Antibody Fv design against dynein light chain

The target was dynein light chain from Oligohymenophorea.

Target sequence (residues cited without a prefix): MSHLDKVQPVIKNSDMSVEMQKEVEEVAKKAIDYCNTDKEIATFIKDDFRSRYHGTWHCIVGRNFGSFVTFERSYYIYLYVGQLAILLFKTG

Starting Fv (H: heavy, L: light, each numbered sequentially): VH: EVQLVQSGAEVKKPGSSVKVSCKASGYTNTNYLAHWVRQAPGQGLEWIGEIFVAYGRTNYNQKFKDRATLTVDKSTSTAYMELSSLRSEDTAVYYCARDNFLFEDGKRKIIWGQGTLVTVSS VL: DIQMTQSPSSVSASVGDRVTITCKASQGIVNFFAWYQQKPGKSPKLLIYAANNLQSGVPSRFSDSGSGTDFTLTISSLQPEDFATYFCQQDYGFQFTFGGGTKVEIK

Folding the sequences together gives this model.
């Protein structure tokens, strides 16, 4: 069992449904546990959501970045898991 | 196409250990989970555990945590499951399954090995 | 541990029948679930994952529904090749566990 089970994700901004937000939280915790680099974590999350919802997904992972993106309505989330910031959104 | 080929059937005595191998052929990146699942005769599927091949991180079913050990050899693209302190109830077909998360096309795909019969008898 | 309770354990059905199989999770698992088919002497085969994501080559007569704790698999018009055992499976968190299975047999 991952030590990340005790870390509560903090959603900073999202227009996703509550159910989809829960999915992101679980997928993000898995990605952080399995992967070692921010790029691997982003890739894991992006590919998982492509498999669930199809379309074109984008994910950015890091500790200190600004963002301003255009996204498909209802498919945007920005959250923290510990110190790691995660941006996930769909464009098509 | 990726295929998983498992080691051959084994007959073991109670109290011993068994180590089953699962070799991936074809394209073999390491960004996937290898699951181990067993099926006793006439019974359902029972998950033993998983290992993330790239980094060797494991998660186990609590039932098996003290007896099962999952490892990988990345140089040969081979996953291993070792089960110790065998007893007759461990007689089953043992499967490996590849669960690709970091797919080139973003598709979730789970590929199963052919299974390995392990028989535990006196 | 998350328990998956699958029912019925077996079904006797005729070609053309509608077959419904249910699974109940012991806690909410959102949509972290899948359905598998297994024929005798063969490895399990993934049919559907994460709600209506049919695998390549799976006929449209297979569908699923549910979220949270209650899930169903439906075969709308049973065909001869559908006589098999079906398993639900969950992968919520770091678990990968199966229901007890449902054997679909010729009546």
């Amino acid at each position: 069992m991952s030590h990340l089970d005790k870390v509560q994700p903090v959603i900073k901004n999202s227009d996703m449904s509550v159910e989809m937000q829960k999915e992101v939280e679980e997928v993000a915790k898995k990605a952080i546990d399995y992967c070692n680099t921010d790029k691997e974590i982003a890739t894991f999350i992006k590919d998982d959501f492509r498999s669930r919802y199809h379309g074109t997904w984008h994910c950015i992972v890091g500790r200190n970045f600004g963002s301003f993106v255009t996204f498909e309505r209802s498919y945007y989330i920005y959250l923290y898991v510990g110190q790691l910031a995660i941006l996930l959104f769909k464009t098509g | 196409e990726v295929q998983l080929v498992q080691s051959g059937a084994e007959v073991k005595k109670p109290g011993s250990s068994v180590k089953v191998s699962c070799k991936a052929s074809g394209y073999t990146n390491t960004n996937y989970l290898a699951h181990w699942v067993r099926q006793a005769p006439g019974q359902g599927l029972e998950w033993i555990g998983e290992i993330f091949v790239a980094y060797g991180r494991t998660n186990y079913n609590q039932k098996f945590k003290d007896r099962a050990t999952l490892t990988v050899d990345k140089s040969t693209s081979t996953a291993y499951m070792e089960l110790s302190s065998l007893r007759s109830e461990d007689t089953a077909v043992y499967y490996c399954a590849r669960d690709n998360f970091l797919f080139e096309d973003g598709k979730r795909k789970i590929i199963w090995g052919q299974g390995t019969l392990v028989t535990v008898s006196s | 541990d998350i328990q998956m309770t699958q029912s019925p354990s077996s079904v006797s059905a005729s070609v053309g029948d509608r077959v419904t199989i249910t699974c109940k999770a012991s806690q909410g698992i959102v949509n972290f679930f899948a359905w598998y088919q297994q024929k005798p002497g063969k490895s399990p085969k993934l049919l559907i994952y994460a709600a209506n994501n049919l695998q390549s080559g799976v006929p449209s007569r297979f569908s699923d529904s549910g979220s949270g704790t209650d899930f169903t698999l439906t075969i709308s018009s049973l065909q001869p090749e559908d006589f098999a055992t079906y398993f639900c499976q969950q992968d919520y968190g770091f678990q990968f566990t199966f229901g007890g299975g449902t054997k679909v047999e010729i009546k």

All structures and binding effects described here were predicted by computation, and none was measured.

Round 1. H:F101I replaced a CDR-H3 ring that rested against F44. The swap was predicted to be tolerated, without a gain, so the starting Fv remained the template, the best design so far and the basis for the next round. Isoleucine reached both Y34 and F44, and H:F103 settled against D48, suggesting that a branched hydrophobic side chain could stand in for the ring.

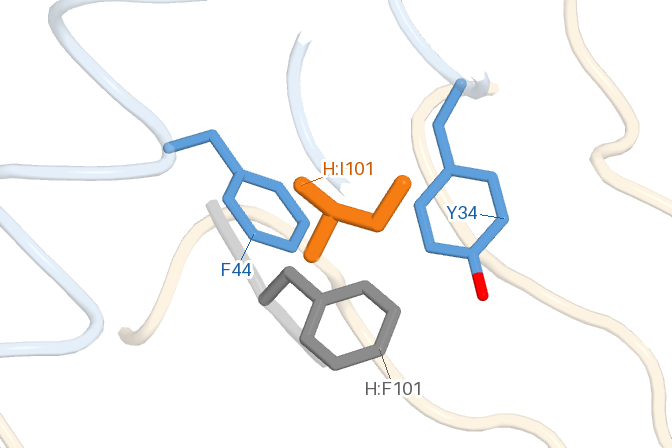
H:F101I beside Y34 and F44, with the old side chain in gray, the new one in orange and target residues in blue. Here and below, any dashes link polar atoms that lie close in one sampled model; the discussion ignores those that don't recur across predictions.

Round 2. L:D91N removed the charge from a CDR-L3 residue whose backbone hydrogen-bonded to K30. Predicted affinity was about the same, and the template was kept. Asparagine made the same bond, probably because a main-chain contact depends little on the side chain.

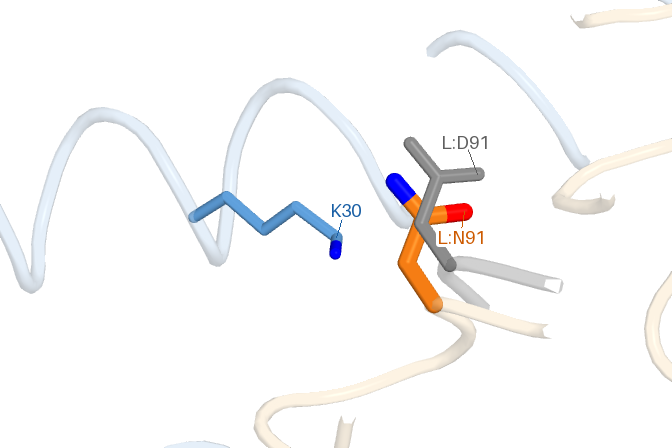
L:D91N next to the target's K30.

Round 3. H:Y55N + H:N59F + L:N53L altered both chains. H:Y55 had lain against C35, N36 and E40, with a hydrogen bond to E40; H:N59 had only grazed the target; and L:N53 had hydrogen-bonded to H54. The combination was predicted to be very damaging and was dropped. No reliable binding position emerged. Losing the tyrosine's reach or the bond to H54 may have mattered, but the effects could not be separated.

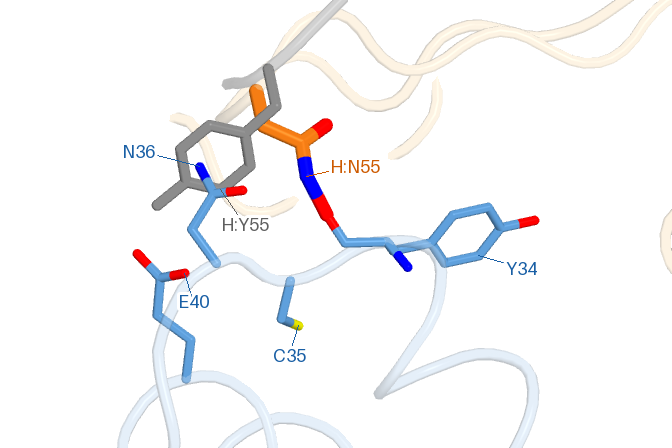
H:Y55N with Y34, C35, N36 and E40.

Round 4. H:L33F enlarged a CDR-H1 residue that touched Y34. The variant was a better predicted binder and became the template. Phenylalanine spanned K30, Y34 and F44, and H:R57 now also leaned on Y34. This broader packing apparently outweighed the loss of hydrogen bonds from H:R57 to the D33 backbone and from the backbones of L:D91 and L:G93 to K30.

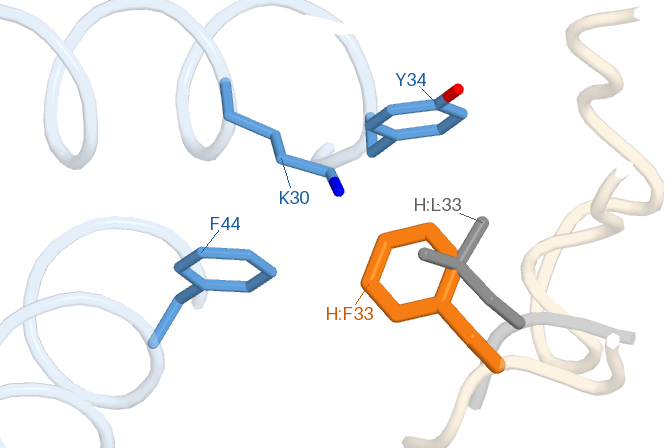
H:L33F among K30, Y34 and F44.

Round 5. H:L102R + L:N53L + L:G93D changed a leucine lying against D47, an asparagine hydrogen-bonded to H54 and the R52 backbone, and a glycine that skimmed E26. Predicted affinity was far lower, so the template stood. The Fv could not be placed with confidence. L:N53L was shared with round 3, which made it a suspect, but it was not tested alone.

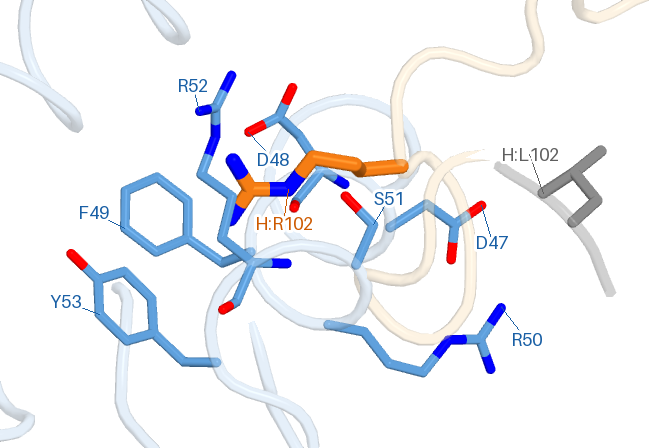
H:L102R overlaid on the template's pose, near target residues D47 to Y53.

Round 6. H:R57I replaced a CDR-H2 arginine that lay against Y34 and hydrogen-bonded to N36 and the backbones of Y34 and C35. It was predicted to impair binding severely and was discarded. The Fv shifted, leaving isoleucine in faint contact with Y80 and Q83, while H:Y55 lost its packing against E40 and L:N31 let go of E23. The arginine's hydrogen bonds, which an isoleucine side chain cannot make, probably helped fix the Fv's orientation.

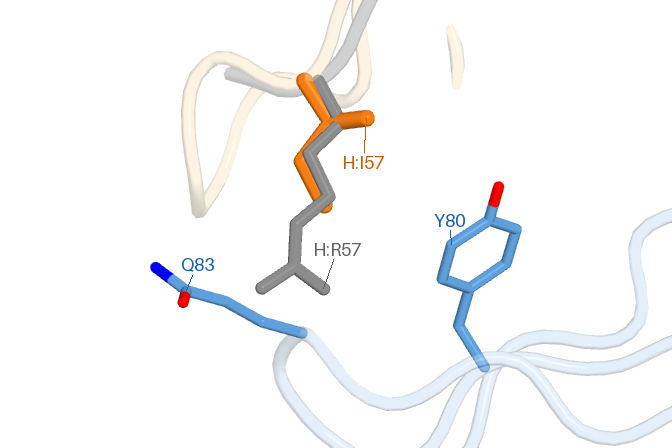
H:R57I near Y80 and Q83, with the template overlaid on the variant's pose.

Round 7. H:F33M put a flexible chain in place of the ring that covered K30, Y34 and F44. This gave a much poorer predicted binder, and phenylalanine stayed. Methionine touched only Y34, and H:R57 traded its bonds to N36 and the Y34 backbone for contacts with D33, including a salt bridge. Since leucine had also reached only Y34, the ring's breadth seemed to matter more than hydrophobicity alone.

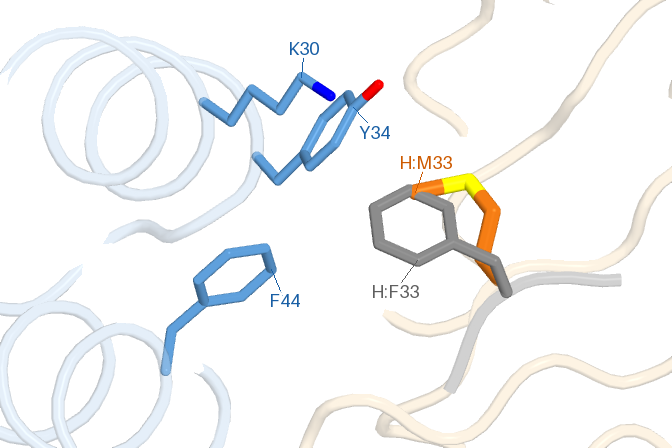
H:F33M facing K30, Y34 and F44.

Round 8. H:F52R + H:Y55K + H:F101T exchanged aromatic residues for charged or polar ones. In the template, H:F52 touched Y34, H:Y55 met N36 and E40, and H:F101 lay against D47. The set was predicted to be highly damaging and was not adopted. Modelling gave no dependable complex. Stripping away so much aromatic surface was a plausible cause, though no single swap could be blamed.

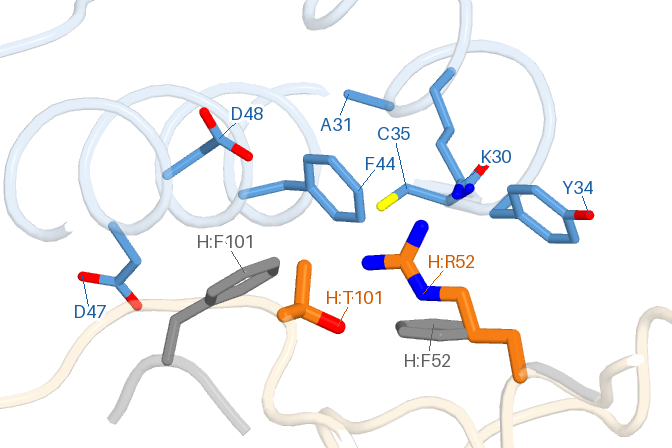
H:F101T and H:F52R overlaid on the template's pose, with target residues including Y34, F44 and D47.

Round 9. L:Y92R placed a positive charge where a CDR-L3 tyrosine rested on E26. Predicted affinity was lower, and tyrosine was retained. Arginine kept the packing and added a salt bridge to E26, but L:N31 no longer packed against E23, nor L:F94 against D33, and L:Y49 lost its hydrogen bond to the S51 backbone. Surface salt bridges often yield little, and this one apparently did not cover those losses.

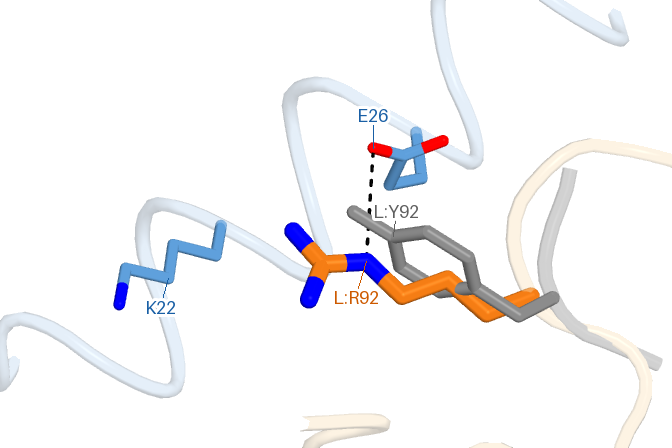
L:Y92R alongside K22 and E26.

Round 10. H:F52Y added a hydroxyl to the CDR-H2 ring that sat against Y34. The swap was predicted to improve binding and entered the template. Tyrosine met Y34 as phenylalanine had, with no new hydrogen bond, so the contacts did not explain the gain.

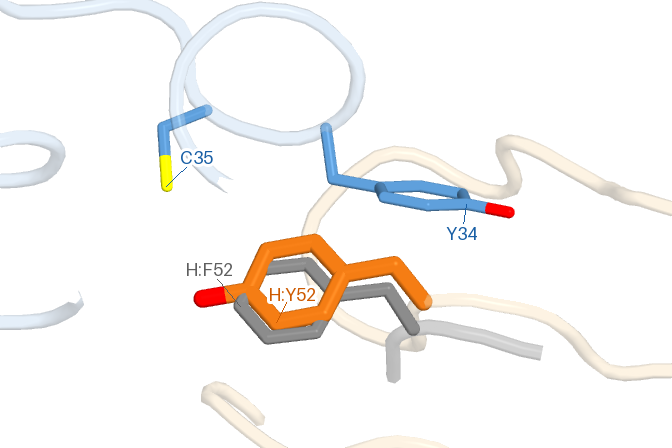
H:F52Y next to Y34 and C35.

Round 11. H:R57K changed the basic group on the residue that engaged Y34, C35 and N36. Predicted affinity was essentially unchanged, and the template kept arginine. Lysine stayed against Y34 and turned to D33, packing there and forming a salt bridge and a hydrogen bond to its backbone. A long, positively charged donor seemed able to find alternative partners along this stretch.

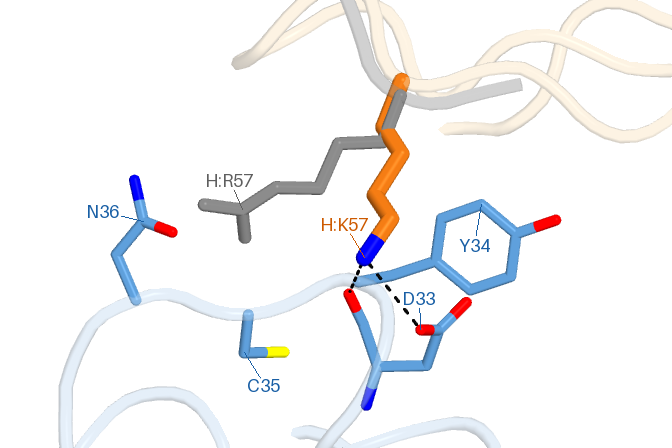
H:R57K with D33, Y34, C35 and N36.

Round 12. H:R57M put a long, uncharged side chain in place of the same arginine, with its bonds to Y34, C35 and N36. The result was a far poorer predicted binder and was set aside. No trustworthy pose was found. Taken with isoleucine and lysine, this suggested that length was not enough, and that the position needed a positive charge, hydrogen-bond donors or both.

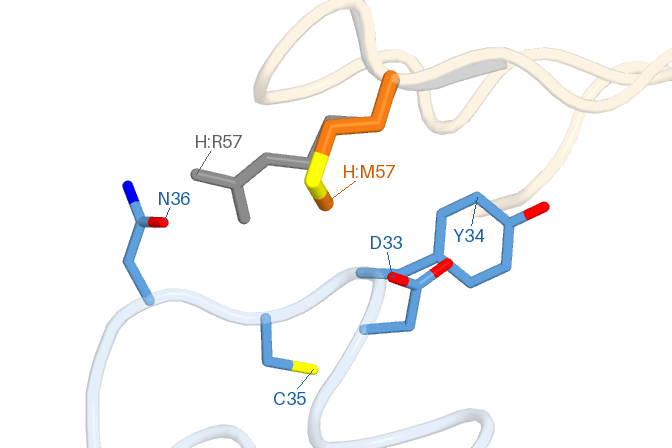
H:R57M overlaid on the template's pose, beside D33, Y34, C35 and N36.

Round 13. H:A54L + H:R57K + L:V30L changed an alanine with no steady target contact, the arginine bonded to Y34, C35 and N36, and a CDR-L1 valine lying on E19, K22 and E23. Together they were predicted to be advantageous, and all three joined the template. H:L54 brushed E40, H:K57 lay against Y34 and hydrogen-bonded to N36, and L:L30 touched K22 and E23. As H:R57K alone had been neutral, the gain probably involved one or both leucines, perhaps in concert with lysine, but the contacts offered no clear reason.

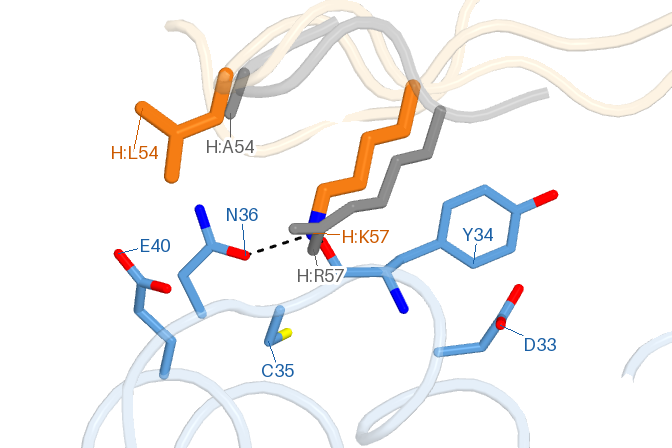
H:R57K and H:A54L near D33, Y34, C35, N36 and E40.

Round 14. H:Y52F + H:L54V + L:Y49K altered the tyrosine on Y34, the leucine near E40, and a framework tyrosine that lay on S51 and hydrogen-bonded to its backbone. Predicted affinity was much lower, and none was kept. H:F52 still met Y34, H:V54 made no steady contact, and L:K49 sat close to the like-charged R52. H:F33 and H:E50 lost contacts with K30, H:K57 switched from N36 to D33, and CDR-H3 picked up T43 and R50. Repulsion from R52 and the reversal of round 10 may both have contributed.

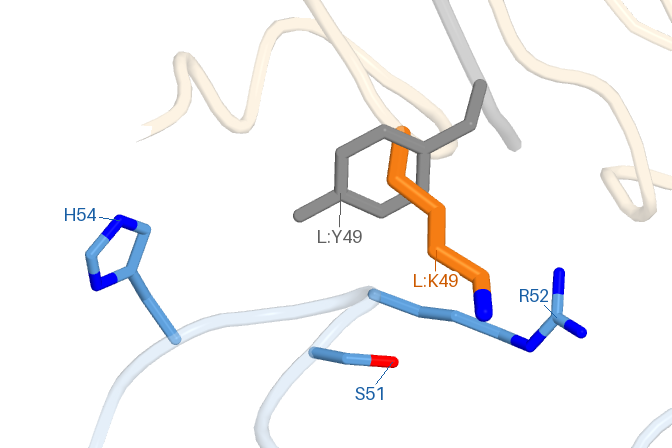
L:Y49K beside S51, R52 and H54.

Round 15. H:D105N + L:L30I + L:F32L replaced an aspartate at the edge of R50, the leucine on K22 and E23, and a CDR-L1 ring nestled among E23, E26, V27 and R52. The swaps were predicted to impair binding greatly, leaving the template as it was. The complex could not be modelled confidently. Loss of the well-surrounded L:F32 ring was the likeliest cause, although it was not isolated.

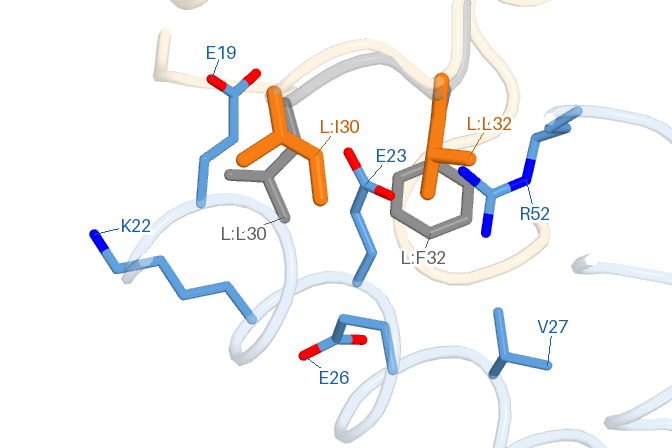
L:L30I and L:F32L with E19, K22, E23, E26, V27 and R52.

Round 16. H:N59D + L:F32D + L:N53E introduced acids in place of an asparagine that grazed Y34, the ring among E23, E26, V27 and R52, and the asparagine bonded to R52 and H54. This variant was a much poorer predicted binder and was rejected. Its placement on the target was uncertain. An aspartate near E23 and E26 could have brought repulsion as well as lost packing, but the other swaps may have shared the blame.

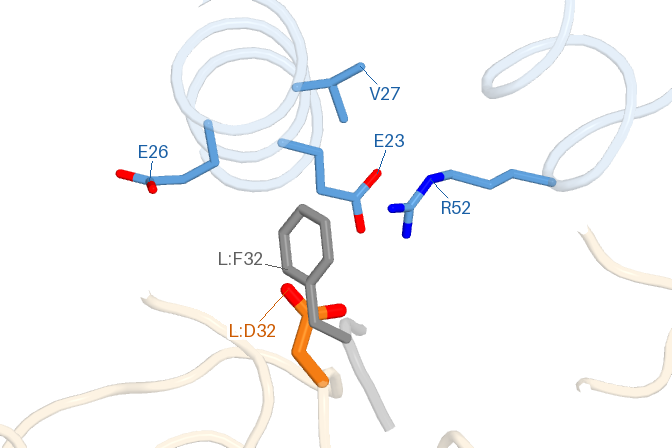
L:F32D amid E23, E26, V27 and R52.

The best design overall was the template from round 13, which carried H:L33F + H:F52Y + H:A54L + H:R57K + L:V30L. It was a far better predicted binder than the starting Fv, and its interface was modelled with confidence.

Final Fv: VH: EVQLVQSGAEVKKPGSSVKVSCKASGYTNTNYFAHWVRQAPGQGLEWIGEIYVLYGKTNYNQKFKDRATLTVDKSTSTAYMELSSLRSEDTAVYYCARDNFLFEDGKRKIIWGQGTLVTVSS VL: DIQMTQSPSSVSASVGDRVTITCKASQGILNFFAWYQQKPGKSPKLLIYAANNLQSGVPSRFSDSGSGTDFTLTISSLQPEDFATYFCQQDYGFQFTFGGGTKVEIK

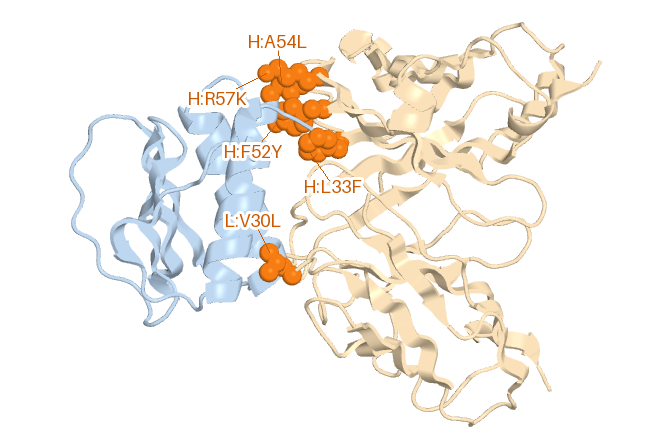
The whole final complex, with the target in pale blue, the Fv in pale orange and the side chains that differ from the start as orange spheres.

On the heavy chain, the predictions favored aromatic packing around the target's Y34. The clearest preferences were phenylalanine at H:33, which also reached K30 and F44, tyrosine at H:52, and a long basic donor, arginine or lysine, at H:57. H:Y55 hydrogen-bonded to E40, while H:E50, which was never varied, paired with K30 and bonded to Y34. H:101 accepted either phenylalanine or isoleucine near F44. Leucines at H:54 and L:30 were favored only as part of a combination.

On the light chain, the predictions favored tyrosine over arginine at L:92, against E26. They also supported keeping the L:F32 ring between V27 and R52, L:Y49 on S51, and L:N53 bonded to R52 and H54, though that evidence came only from combined swaps. L:N31, also never varied, bridged E23 and R52. The changes predicted to be worth avoiding were aliphatic residues at H:33, hydrophobic residues at H:57, and charged side chains in place of interface rings, even where a salt bridge was on offer.